# Substitutions in an antibody Fv against ICEBs1 excisionase

The Fv covered a mostly helical surface of the ICEBs1 excisionase from Oceanobacillus oncorhynchi, where leucine, isoleucine, valine and phenylalanine side chains lay among charged residues and short loops. VH supplied most of the starting interface, chiefly through CDR-H2 and CDR-H3.

Target sequence: MTNSKEFLDRDDVMQILDCSRNKAYTIIRDLNKEMEDEGYYVVQGKVNRKKFEDKFVYHGSKAKLETV

Starting Fv: VH: QVQLVQSGAEVKKPGSSVKVSCKASGGSVSKLIISWVRQAPGQGLEWMGWILQILGRRNYAQKFQGRVIITADESSNTAYMELNSLKSEDTAVYYCAKIIFYFDDDDSFTINHLLGIWGQGTMVTVSS VL: DIVLTQTPLSLPVSLGDQASISCRSSQSLLDSNGNNHLHWYLQKPGQSPKLLIYKASSRASGVPDRFSGSGSGTDFTLKISRVEAEDLGVYFCSQSLLSFRATFGAGTKLELK

Here is the predicted structure of the unmutated complex.
Amino acid sequence: MTNSKEFLDRDDVMQILDCSRNKAYTIIRDLNKEMEDEGYYVVQGKVNRKKFEDKFVYHGSKAKLETV
Amino acid sequence: QVQLVQSGAEVKKPGSSVKVSCKASGGSVSKLIISWVRQAPGQGLEWMGWILQILGRRNYAQKFQGRVIITADESSNTAYMELNSLKSEDTAVYYCAKIIFYFDDDDSFTINHLLGIWGQGTMVTVSS
Amino acid sequence: DIVLTQTPLSLPVSLGDQASISCRSSQSLLDSNGNNHLHWYLQKPGQSPKLLIYKASSRASGVPDRFSGSGSGTDFTLKISRVEAEDLGVYFCSQSLLSFRATFGAGTKLELK
Repeated sequence: MTNSKEFLDRDDVMQILDCSRNKAYTIIRDLNKEMEDEGYYVVQGKVNRKKFEDKFVYHGSKAKLETV
Repeated sequence: QVQLVQSGAEVKKPGSSVKVSCKASGGSVSKLIISWVRQAPGQGLEWMGWILQILGRRNYAQKFQGRVIITADESSNTAYMELNSLKSEDTAVYYCAKIIFYFDDDDSFTINHLLGIWGQGTMVTVSS
Repeated sequence: DIVLTQTPLSLPVSLGDQASISCRSSQSLLDSNGNNHLHWYLQKPGQSPKLLIYKASSRASGVPDRFSGSGSGTDFTLKISRVEAEDLGVYFCSQSLLSFRATFGAGTKLELK
């Protein structure tokens, strides 16, 4: 089984969220500011996968990871 | 723009399995949120599950838990829905659909979503 | 689960009539930012569903202005000011508030008398 990326770049965010390049940049910047405010290190130009999931994927439901 | 093209109609016997394909173009299937929805003849729409492969996430409706397998293959740019242990009640048109997002211009985190791009549908007939 | 109840289930009309379709939700679909997560789809005979209205009242690209959506919270309405032949089919309301799981109303068949 192949796991997902640990970090998402702007192109990943653009395609997942179906948004413009500028919107993806803004989303990454703002999530990384939240991470920094919480005391975590950030990778410039990328967003932590779990932070992204917590914000945009887990809205009161739990996704199951299926294995083969 | 993303397009979704599904495999052709299938006739199946009870107890067998079906695997419907959904080929994406205009985007990488691994980065699309692909949902599967079915519609029995003359009936409404029934959500089955979704996959987002780049994050390794999928979710199934409880009704189909244990019978449905949703996958995506990046090399062929194709998502799949497999439904096992078929019954006559599973006779339906099966759709794949991509979630699309829309935003308020003023807020990075106010995001809304819906099933915006649909495949053409695949008729699966289960008869003895 | 959030349940959507559509009325009527069948709506016979003559061309040129005004049509009105109701959708009620078992829970409020209004988020903390004031957006209603209620959408309308039209499924024409032999076709896949197509997005018509999103966020209760916003028309999708290419949708004529004779279609209007209204409502908030739990009660929503789709109106067609003058029905044309191309408007015939089944209308579904759908919600997407809590997850990527979409749920749908049972549908309203708009058909000629």

All structures and binding effects described here came from a computer model, and none was measured. Numbering is sequential along each chain and follows no antibody scheme. Binder residues are marked VH or VL, and unmarked residues belong to the target. Each design was built on the best one so far, called the reference, and compared with it.

## 1. VH R58I

VH R58I was predicted to leave binding about the same. The arginine in CDR-H2 had rested against Glu66, near the target's C-terminus, whereas isoleucine found no lasting partner. That contact apparently contributed little, and the starting Fv remained the reference.

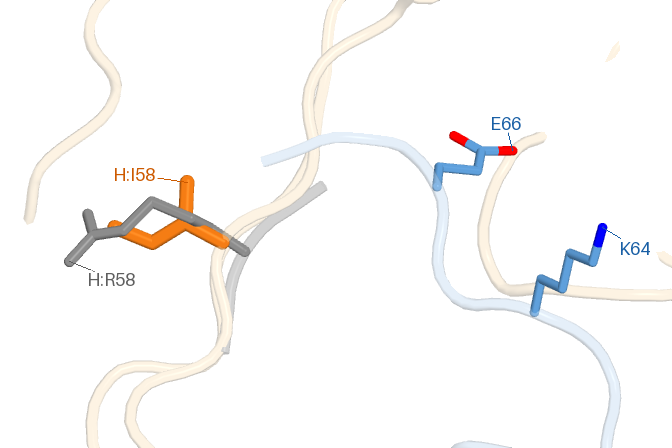
VH R58I near Lys64 and Glu66, with the old side chain in gray, the new one in orange and target residues in blue. Here and below, any dashes link polar atoms that lie close in one sampled model; the text counts only contacts that most of the models share.

## 2. VH K31H and VH D107S

VH K31H with VH D107S was expected to enhance affinity, and this design became the reference. In CDR-H1, the lysine had formed a salt bridge with Asp12 and touched Gln15. Histidine hydrogen-bonded to Asp12 and lay against Asp12, Gln15 and Ile16, covering more of that helix.

In CDR-H3, serine kept the backbone hydrogen bond that aspartate had made to Lys23. The broader fit of the histidine ring may explain the gain, but neither substitution was tested alone.

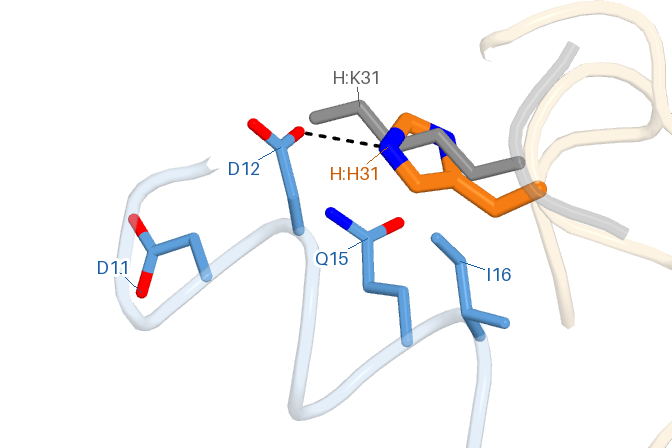
VH K31H beside target Asp11, Asp12, Gln15 and Ile16.

## 3. VH R57V and VH H113L

The design carrying VH R57V and VH H113L was predicted to bind far worse and was dropped. VH Arg57 had formed a salt bridge with Glu53 and contacted Leu65, although it sat near the like charges of Arg49 and Lys50. Valine only grazed Glu53 and Val57. In CDR-H3, leucine lost the histidine's faint contact with His59.

CDR-H3 also lost its hydrogen bonds to Lys23 and Asp30 and its contact with Cys19. The damage thus spread beyond the substituted sites and could not be assigned to the salt bridge alone.

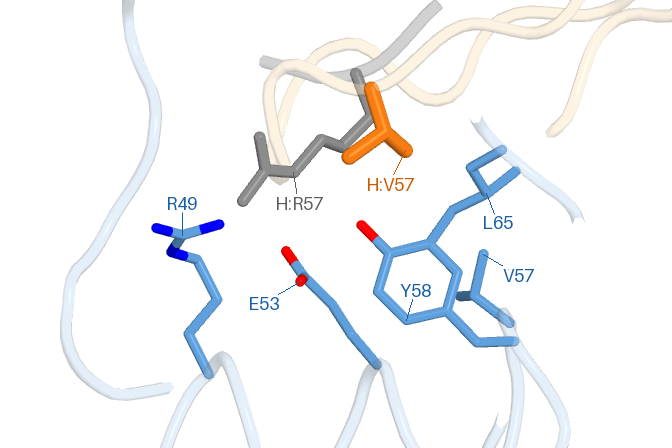
VH R57V with target Arg49, Glu53, Val57, Tyr58 and Leu65.

## 4. VH F103Y and VH S108A

Combining VH F103Y with VH S108A left predicted affinity essentially unchanged, so neither was kept. VH Phe103 in CDR-H3 had lain against Leu17, Cys19 and Lys23. Tyrosine retained the latter two contacts and hydrogen-bonded to the Leu17 backbone. Alanine, lacking serine's hydroxyl, gave up a hydrogen bond to Asp30. A gain and a loss may have cancelled, or both may have been small.

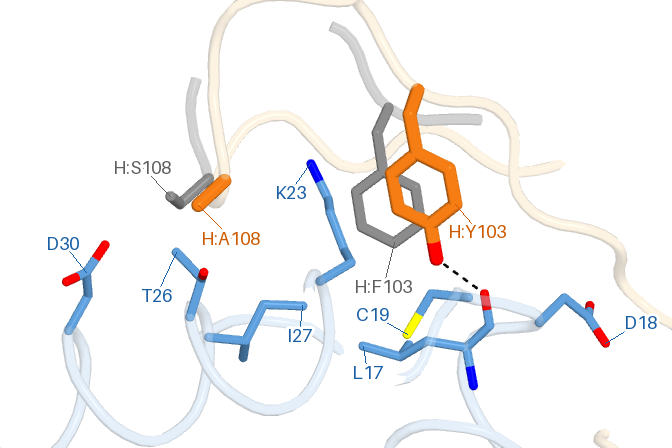
VH F103Y and VH S108A among target Leu17, Cys19, Lys23, Ile27 and Asp30.

## 5. VH L52I

With VH L52I, the Fv was expected to bind about as well as the reference, which stayed in place. Leucine in CDR-H2 had only brushed Ile16, while isoleucine settled against Val57. However, VH Trp50 lost Val57, VH Leu55 lost Glu53 and VH Phe109 lost Phe56, suggesting that packing was rearranged without net benefit.

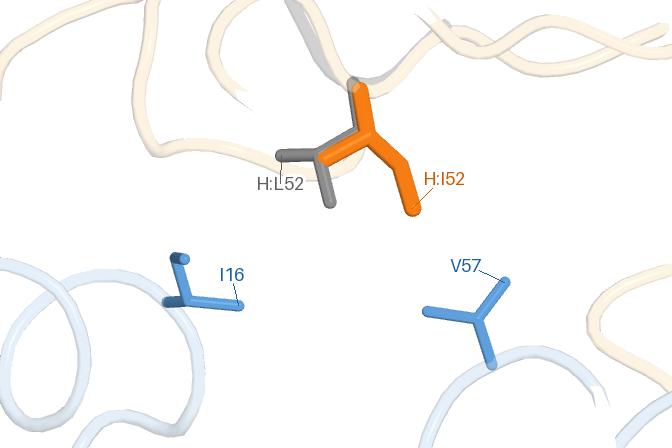
VH L52I near target Ile16 and Val57.

## 6. VH R57W and VL S99H

VH R57W together with VL S99H was expected to reduce affinity sharply, and both were discarded. Tryptophan contacted Glu53 and Phe56 but could not form the arginine's salt bridge. In CDR-L3, histidine lost the serine's marginal contact with His59.

The Fv shifted on the target, gaining contacts with Phe56 and Leu17 while losing others, including VH Trp50 with Val57 and the hydrogen bond to Lys23. The bulky indole may have forced that move, although the VL substitution could also have contributed.

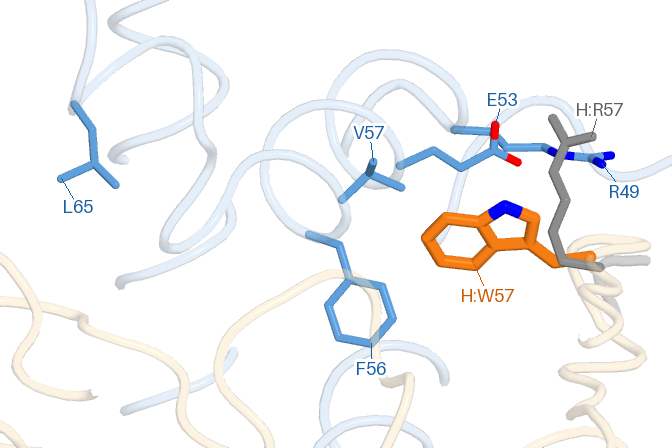
VH R57W with target Arg49, Glu53, Phe56, Val57 and Leu65.

## 7. VH H31Y and VH F109R

VH H31Y plus VH F109R made no appreciable difference to predicted binding, and the reference stood. Tyrosine reproduced the histidine's contacts with Asp12, Gln15 and Ile16, including the hydrogen bond. VH Phe109 in CDR-H3 had spanned Asp30, Leu31, Glu34, Lys55 and Phe56, whereas arginine merely skimmed Lys55.

A new salt bridge from VH Arg58 to Glu66 may have offered some compensation, but the contacts did not readily explain why losing so much packing was tolerated.

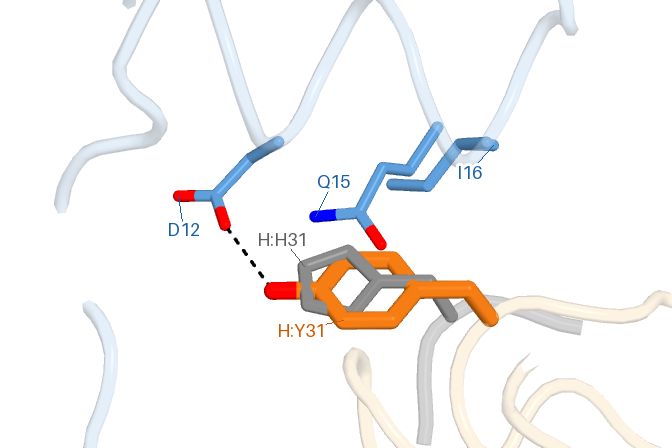
VH H31Y beside target Asp12, Gln15 and Ile16.

## 8. VH N59D and VH F103L

Predicted affinity held level with VH N59D and VH F103L, which were not carried forward. Aspartate in CDR-H2 reached Leu65, where asparagine had lacked a stable partner. The smaller leucine kept Leu17 and Lys23 but lost Cys19, and the backbone hydrogen bond to Lys23 passed from VH Ser107 to VH Asp104. An aromatic ring at VH position 103 seemed dispensable in this combination.

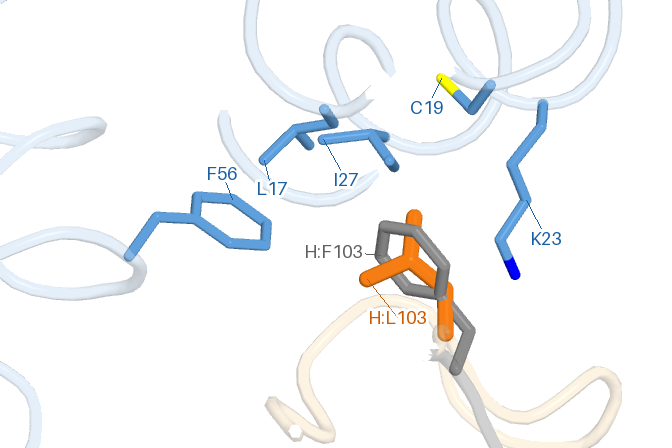
VH F103L among target Leu17, Cys19, Lys23, Ile27 and Phe56.

## 9. VH R57L

VH R57L alone was predicted to bind much like the reference and was not adopted. Leucine rested on Glu53 and Val57, giving up the salt bridge but also removing a positive charge near Arg49 and Lys50. Those effects may have balanced. The salt bridge was evidently not essential, so designs 3 and 6 more likely suffered from side-chain shape or from their second substitutions.

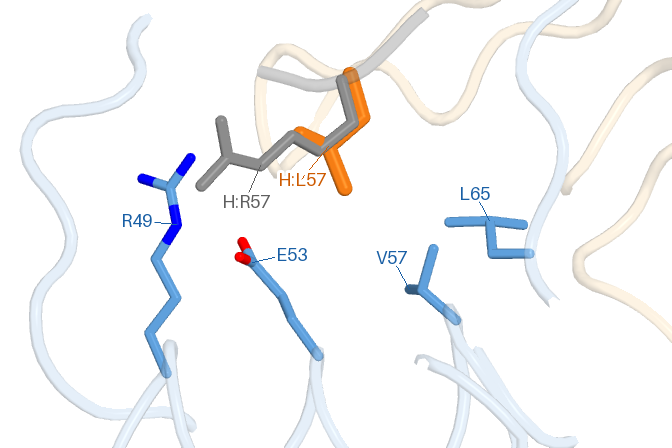
VH R57L with target Arg49, Glu53, Val57 and Leu65.

## 10. VH W50I and VH F101V

Pairing VH W50I with VH F101V gave a design predicted to bind much worse, and it was set aside. The CDR-H2 tryptophan had covered Val57 and Leu65, while isoleucine scarcely reached Leu65. In CDR-H3, valine still contacted Leu17, as phenylalanine had.

That loop also lost its hydrogen bonds to Lys23 and Asp30, and VH Phe109 exchanged Leu31 for Ile27. Shrinking two aromatics at once may have removed support for the loop, though their separate roles remained unresolved.

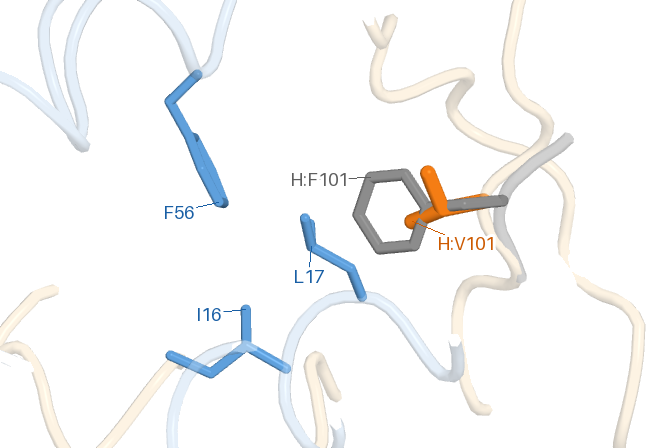
VH F101V near target Ile16, Leu17 and Phe56.

## 11. VH L52F

VH L52F was expected to have little effect on affinity, leaving the reference unchanged. The ring reached both Ile16 and Val57, where leucine had hardly met Ile16, and VH Ile54 gained contacts with Lys5, Leu8 and Asp12. Meanwhile VH Ser107 lost its bond to Lys23, and VH Phe109 lost Leu31 and Phe56. Gains in CDR-H2 appeared to be offset in CDR-H3.

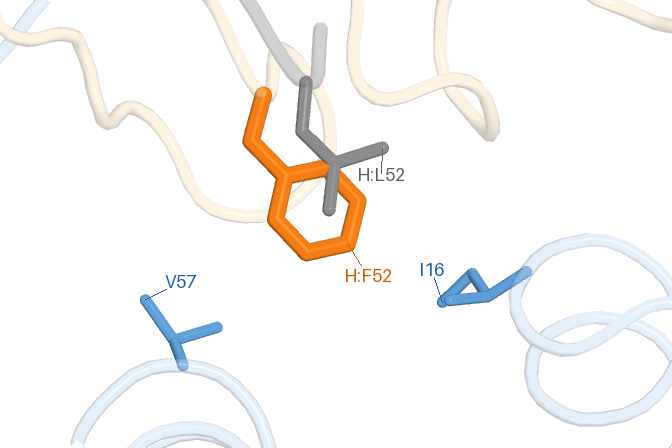
VH L52F near target Ile16 and Val57.

## 12. VH F109W

VH F109W was predicted to bind neither better nor worse and was not retained. Tryptophan covered much the same patch as phenylalanine, adding Ile27 and dropping Glu34. It hydrogen-bonded to Asp30, but VH Ser108 lost its own bond to that residue and VH Ser107 lost its bond to Lys23. The new interactions probably just replaced old ones.

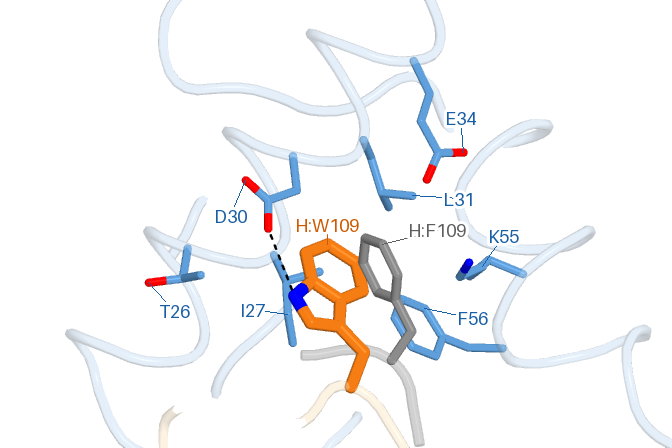
VH F109W with target Ile27, Asp30, Leu31, Glu34, Lys55 and Phe56.

## 13. VH F103H

VH F103H was predicted to bind better and became the reference. Histidine kept the phenylalanine's contacts with Cys19 and Lys23 and replaced packing against Leu17 with a hydrogen bond to its backbone. Nearby, VH Phe101 gained a backbone hydrogen bond to Asp18, although VH Phe109 lost Phe56.

A compact polar ring plausibly suited this place, where a target helix ended and offered backbone groups for bonding. Tyrosine had also bonded to Leu17 in design 4 without a net gain, so the difference may have lain in ring size, the added Asp18 bond or the retention of VH Ser108.

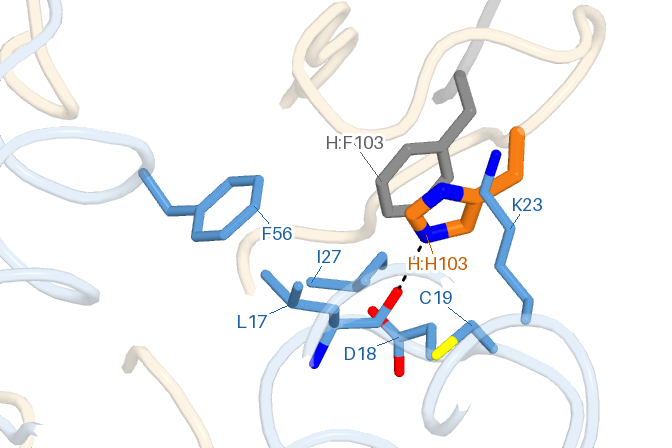
VH F103H among target Leu17, Asp18, Cys19 and Lys23.

## 14. VH G56D and VL L97F

Together, VH G56D and VL L97F were expected to enhance affinity, and both entered the reference. Neither glycine nor aspartate at this CDR-H2 position made a persistent target contact. In CDR-L3, leucine had made a backbone hydrogen bond to His59, which phenylalanine only brushed. CDR-H2 also lost contacts with Lys64, Leu65 and Val68. These changes did not explain the improvement, and neither substitution could be credited alone.

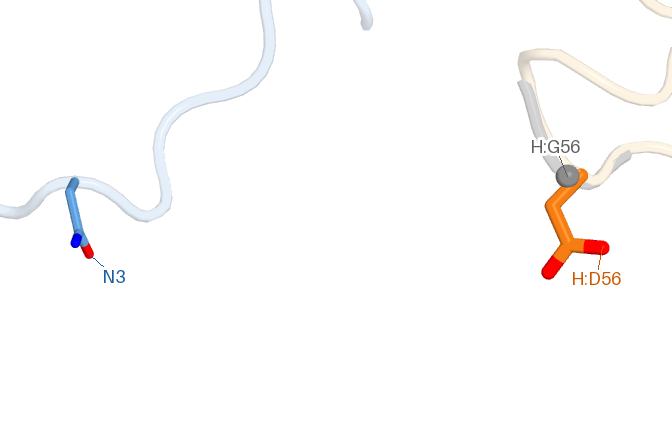
VH G56D with target Asn3.

## 15. VH R58T

Modelled binding stayed about level with VH R58T, so the arginine was kept. Neither side chain engaged the target consistently in this background, though neighbouring VH Arg57 lost its packing against Glu53. As in design 1, VH position 58 seemed to matter little.

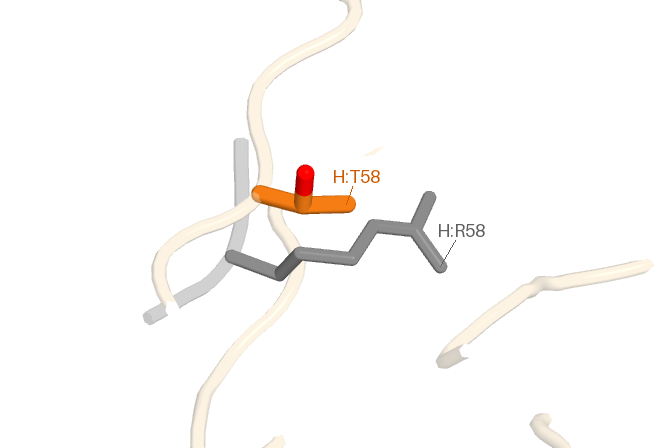
VH R58T, with no target residue close enough to be drawn.

## 16. VH I111V

VH I111V was expected to leave affinity much as it was, and the reference held. Valine in CDR-H3 contacted Phe56 and His59 just as isoleucine had, suggesting that the shorter branched side chain was enough for this site.

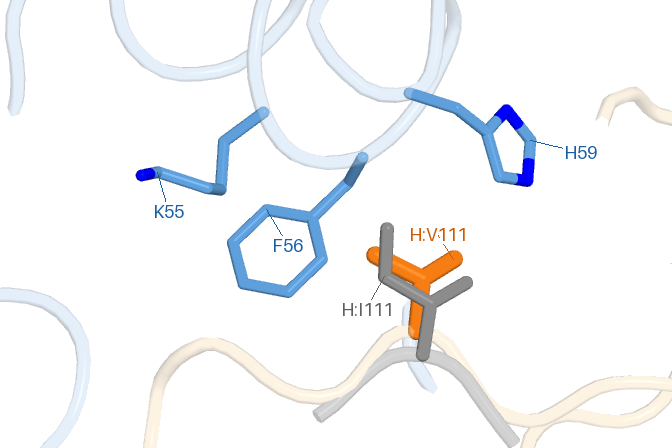
VH I111V beside target Lys55, Phe56 and His59.

## 17. VH F101Y and VH S108L

VH F101Y with VH S108L was expected to reduce affinity greatly, and the pair was rejected. VH Phe101 had contacted Ile16 and Leu17 and made a backbone hydrogen bond to Asp18. Tyrosine kept only Leu17 of these and bonded to the Phe56 backbone. Leucine lost the serine's hydrogen bond to Asp30 and made only glancing contacts.

The Fv moved, VH Ser107 lost Lys23, and VH Phe109 lost Asp30 and Leu31. Either the added hydroxyl or the bulkier leucine could have displaced CDR-H3.

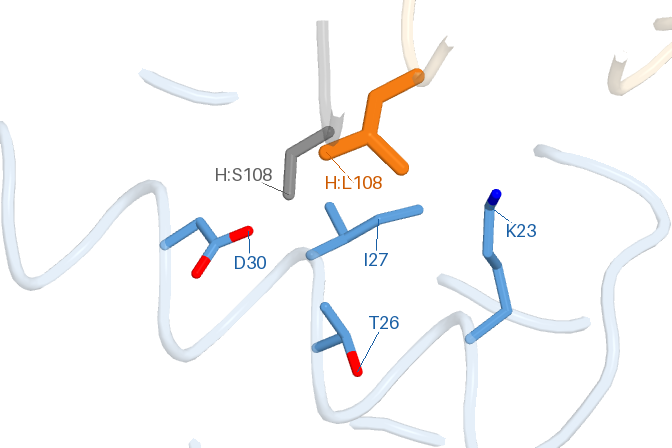
VH S108L near target Lys23, Thr26, Ile27 and Asp30.

## 18. VH I100K and VH I111Y

The design with VH I100K and VH I111Y was predicted to bind worse and was not kept. Lysine, like the isoleucine before it, only grazed Asp18 and formed no salt bridge. Tyrosine retained the contacts with Phe56 and His59. The contacts offered no clear cause, although extra charge or bulk may have strained CDR-H3.

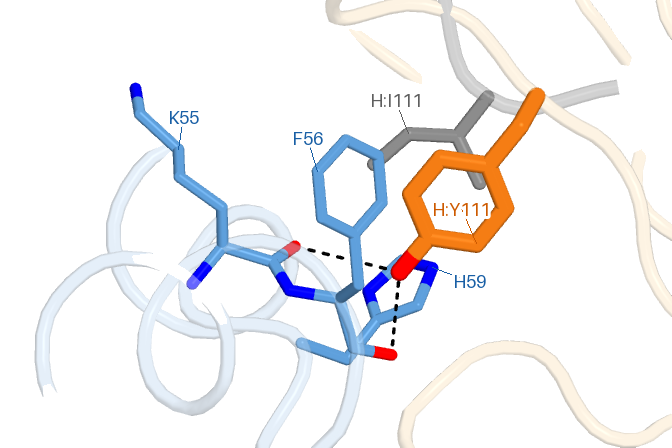
VH I111Y beside target Lys55, Phe56 and His59.

## The final design and what the target favored

Design 14 was the best overall and was predicted to bind far better than the starting Fv, with a confidently modelled interface. It carried VH K31H, G56D, F103H and D107S, plus VL L97F.

Final Fv: VH: QVQLVQSGAEVKKPGSSVKVSCKASGGSVSHLIISWVRQAPGQGLEWMGWILQILDRRNYAQKFQGRVIITADESSNTAYMELNSLKSEDTAVYYCAKIIFYHDDDSSFTINHLLGIWGQGTMVTVSS VL: DIVLTQTPLSLPVSLGDQASISCRSSQSLLDSNGNNHLHWYLQKPGQSPKLLIYKASSRASGVPDRFSGSGSGTDFTLKISRVEAEDLGVYFCSQSFLSFRATFGAGTKLELK

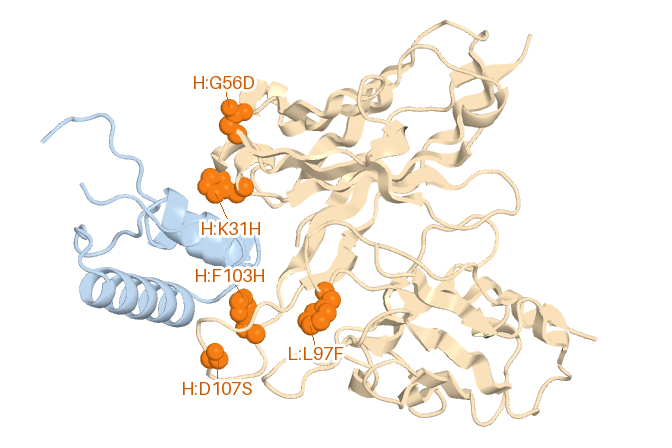
The whole final complex, with the target in pale blue, the binder in pale orange and side chains that differ from the start as orange spheres.

The predictions favored a hydrophobic centre. VH Ile54 and VH Phe101 covered Ile16 and Leu17 between them, VH Leu55 met Leu8 and Phe52, and VH Trp50 and VL Phe100 shared Val57. Isoleucine or valine at VH position 111 served against Phe56, while VH Phe109 covered Leu31 and Lys55 but tolerated replacement.

Around that centre, they favored polar side chains that could both pack and hydrogen-bond. The clearest case was VH His103 at the Leu17 backbone, followed by VH His31 at Asp12, which arrived with VH Ser107. VH Ser108 bonded to Asp30, VH His113 bonded to His59, and VH Lys98 formed a salt bridge with Asp18. Opposite Glu53, VH position 57 accepted arginine or leucine. VH Asp56 and VL Phe97 were favored as a pair, for reasons that remained unclear.

The predictions argued against shrinking VH Trp50 and VH Phe101 together, and against the pairs VH R57V with VH H113L, VH R57W with VL S99H, VH F101Y with VH S108L and, less strongly, VH I100K with VH I111Y. Every large loss also disturbed contacts beyond the substituted sites, so the favored approach was to preserve the central aromatics and add compact polar groups that left the loops seated.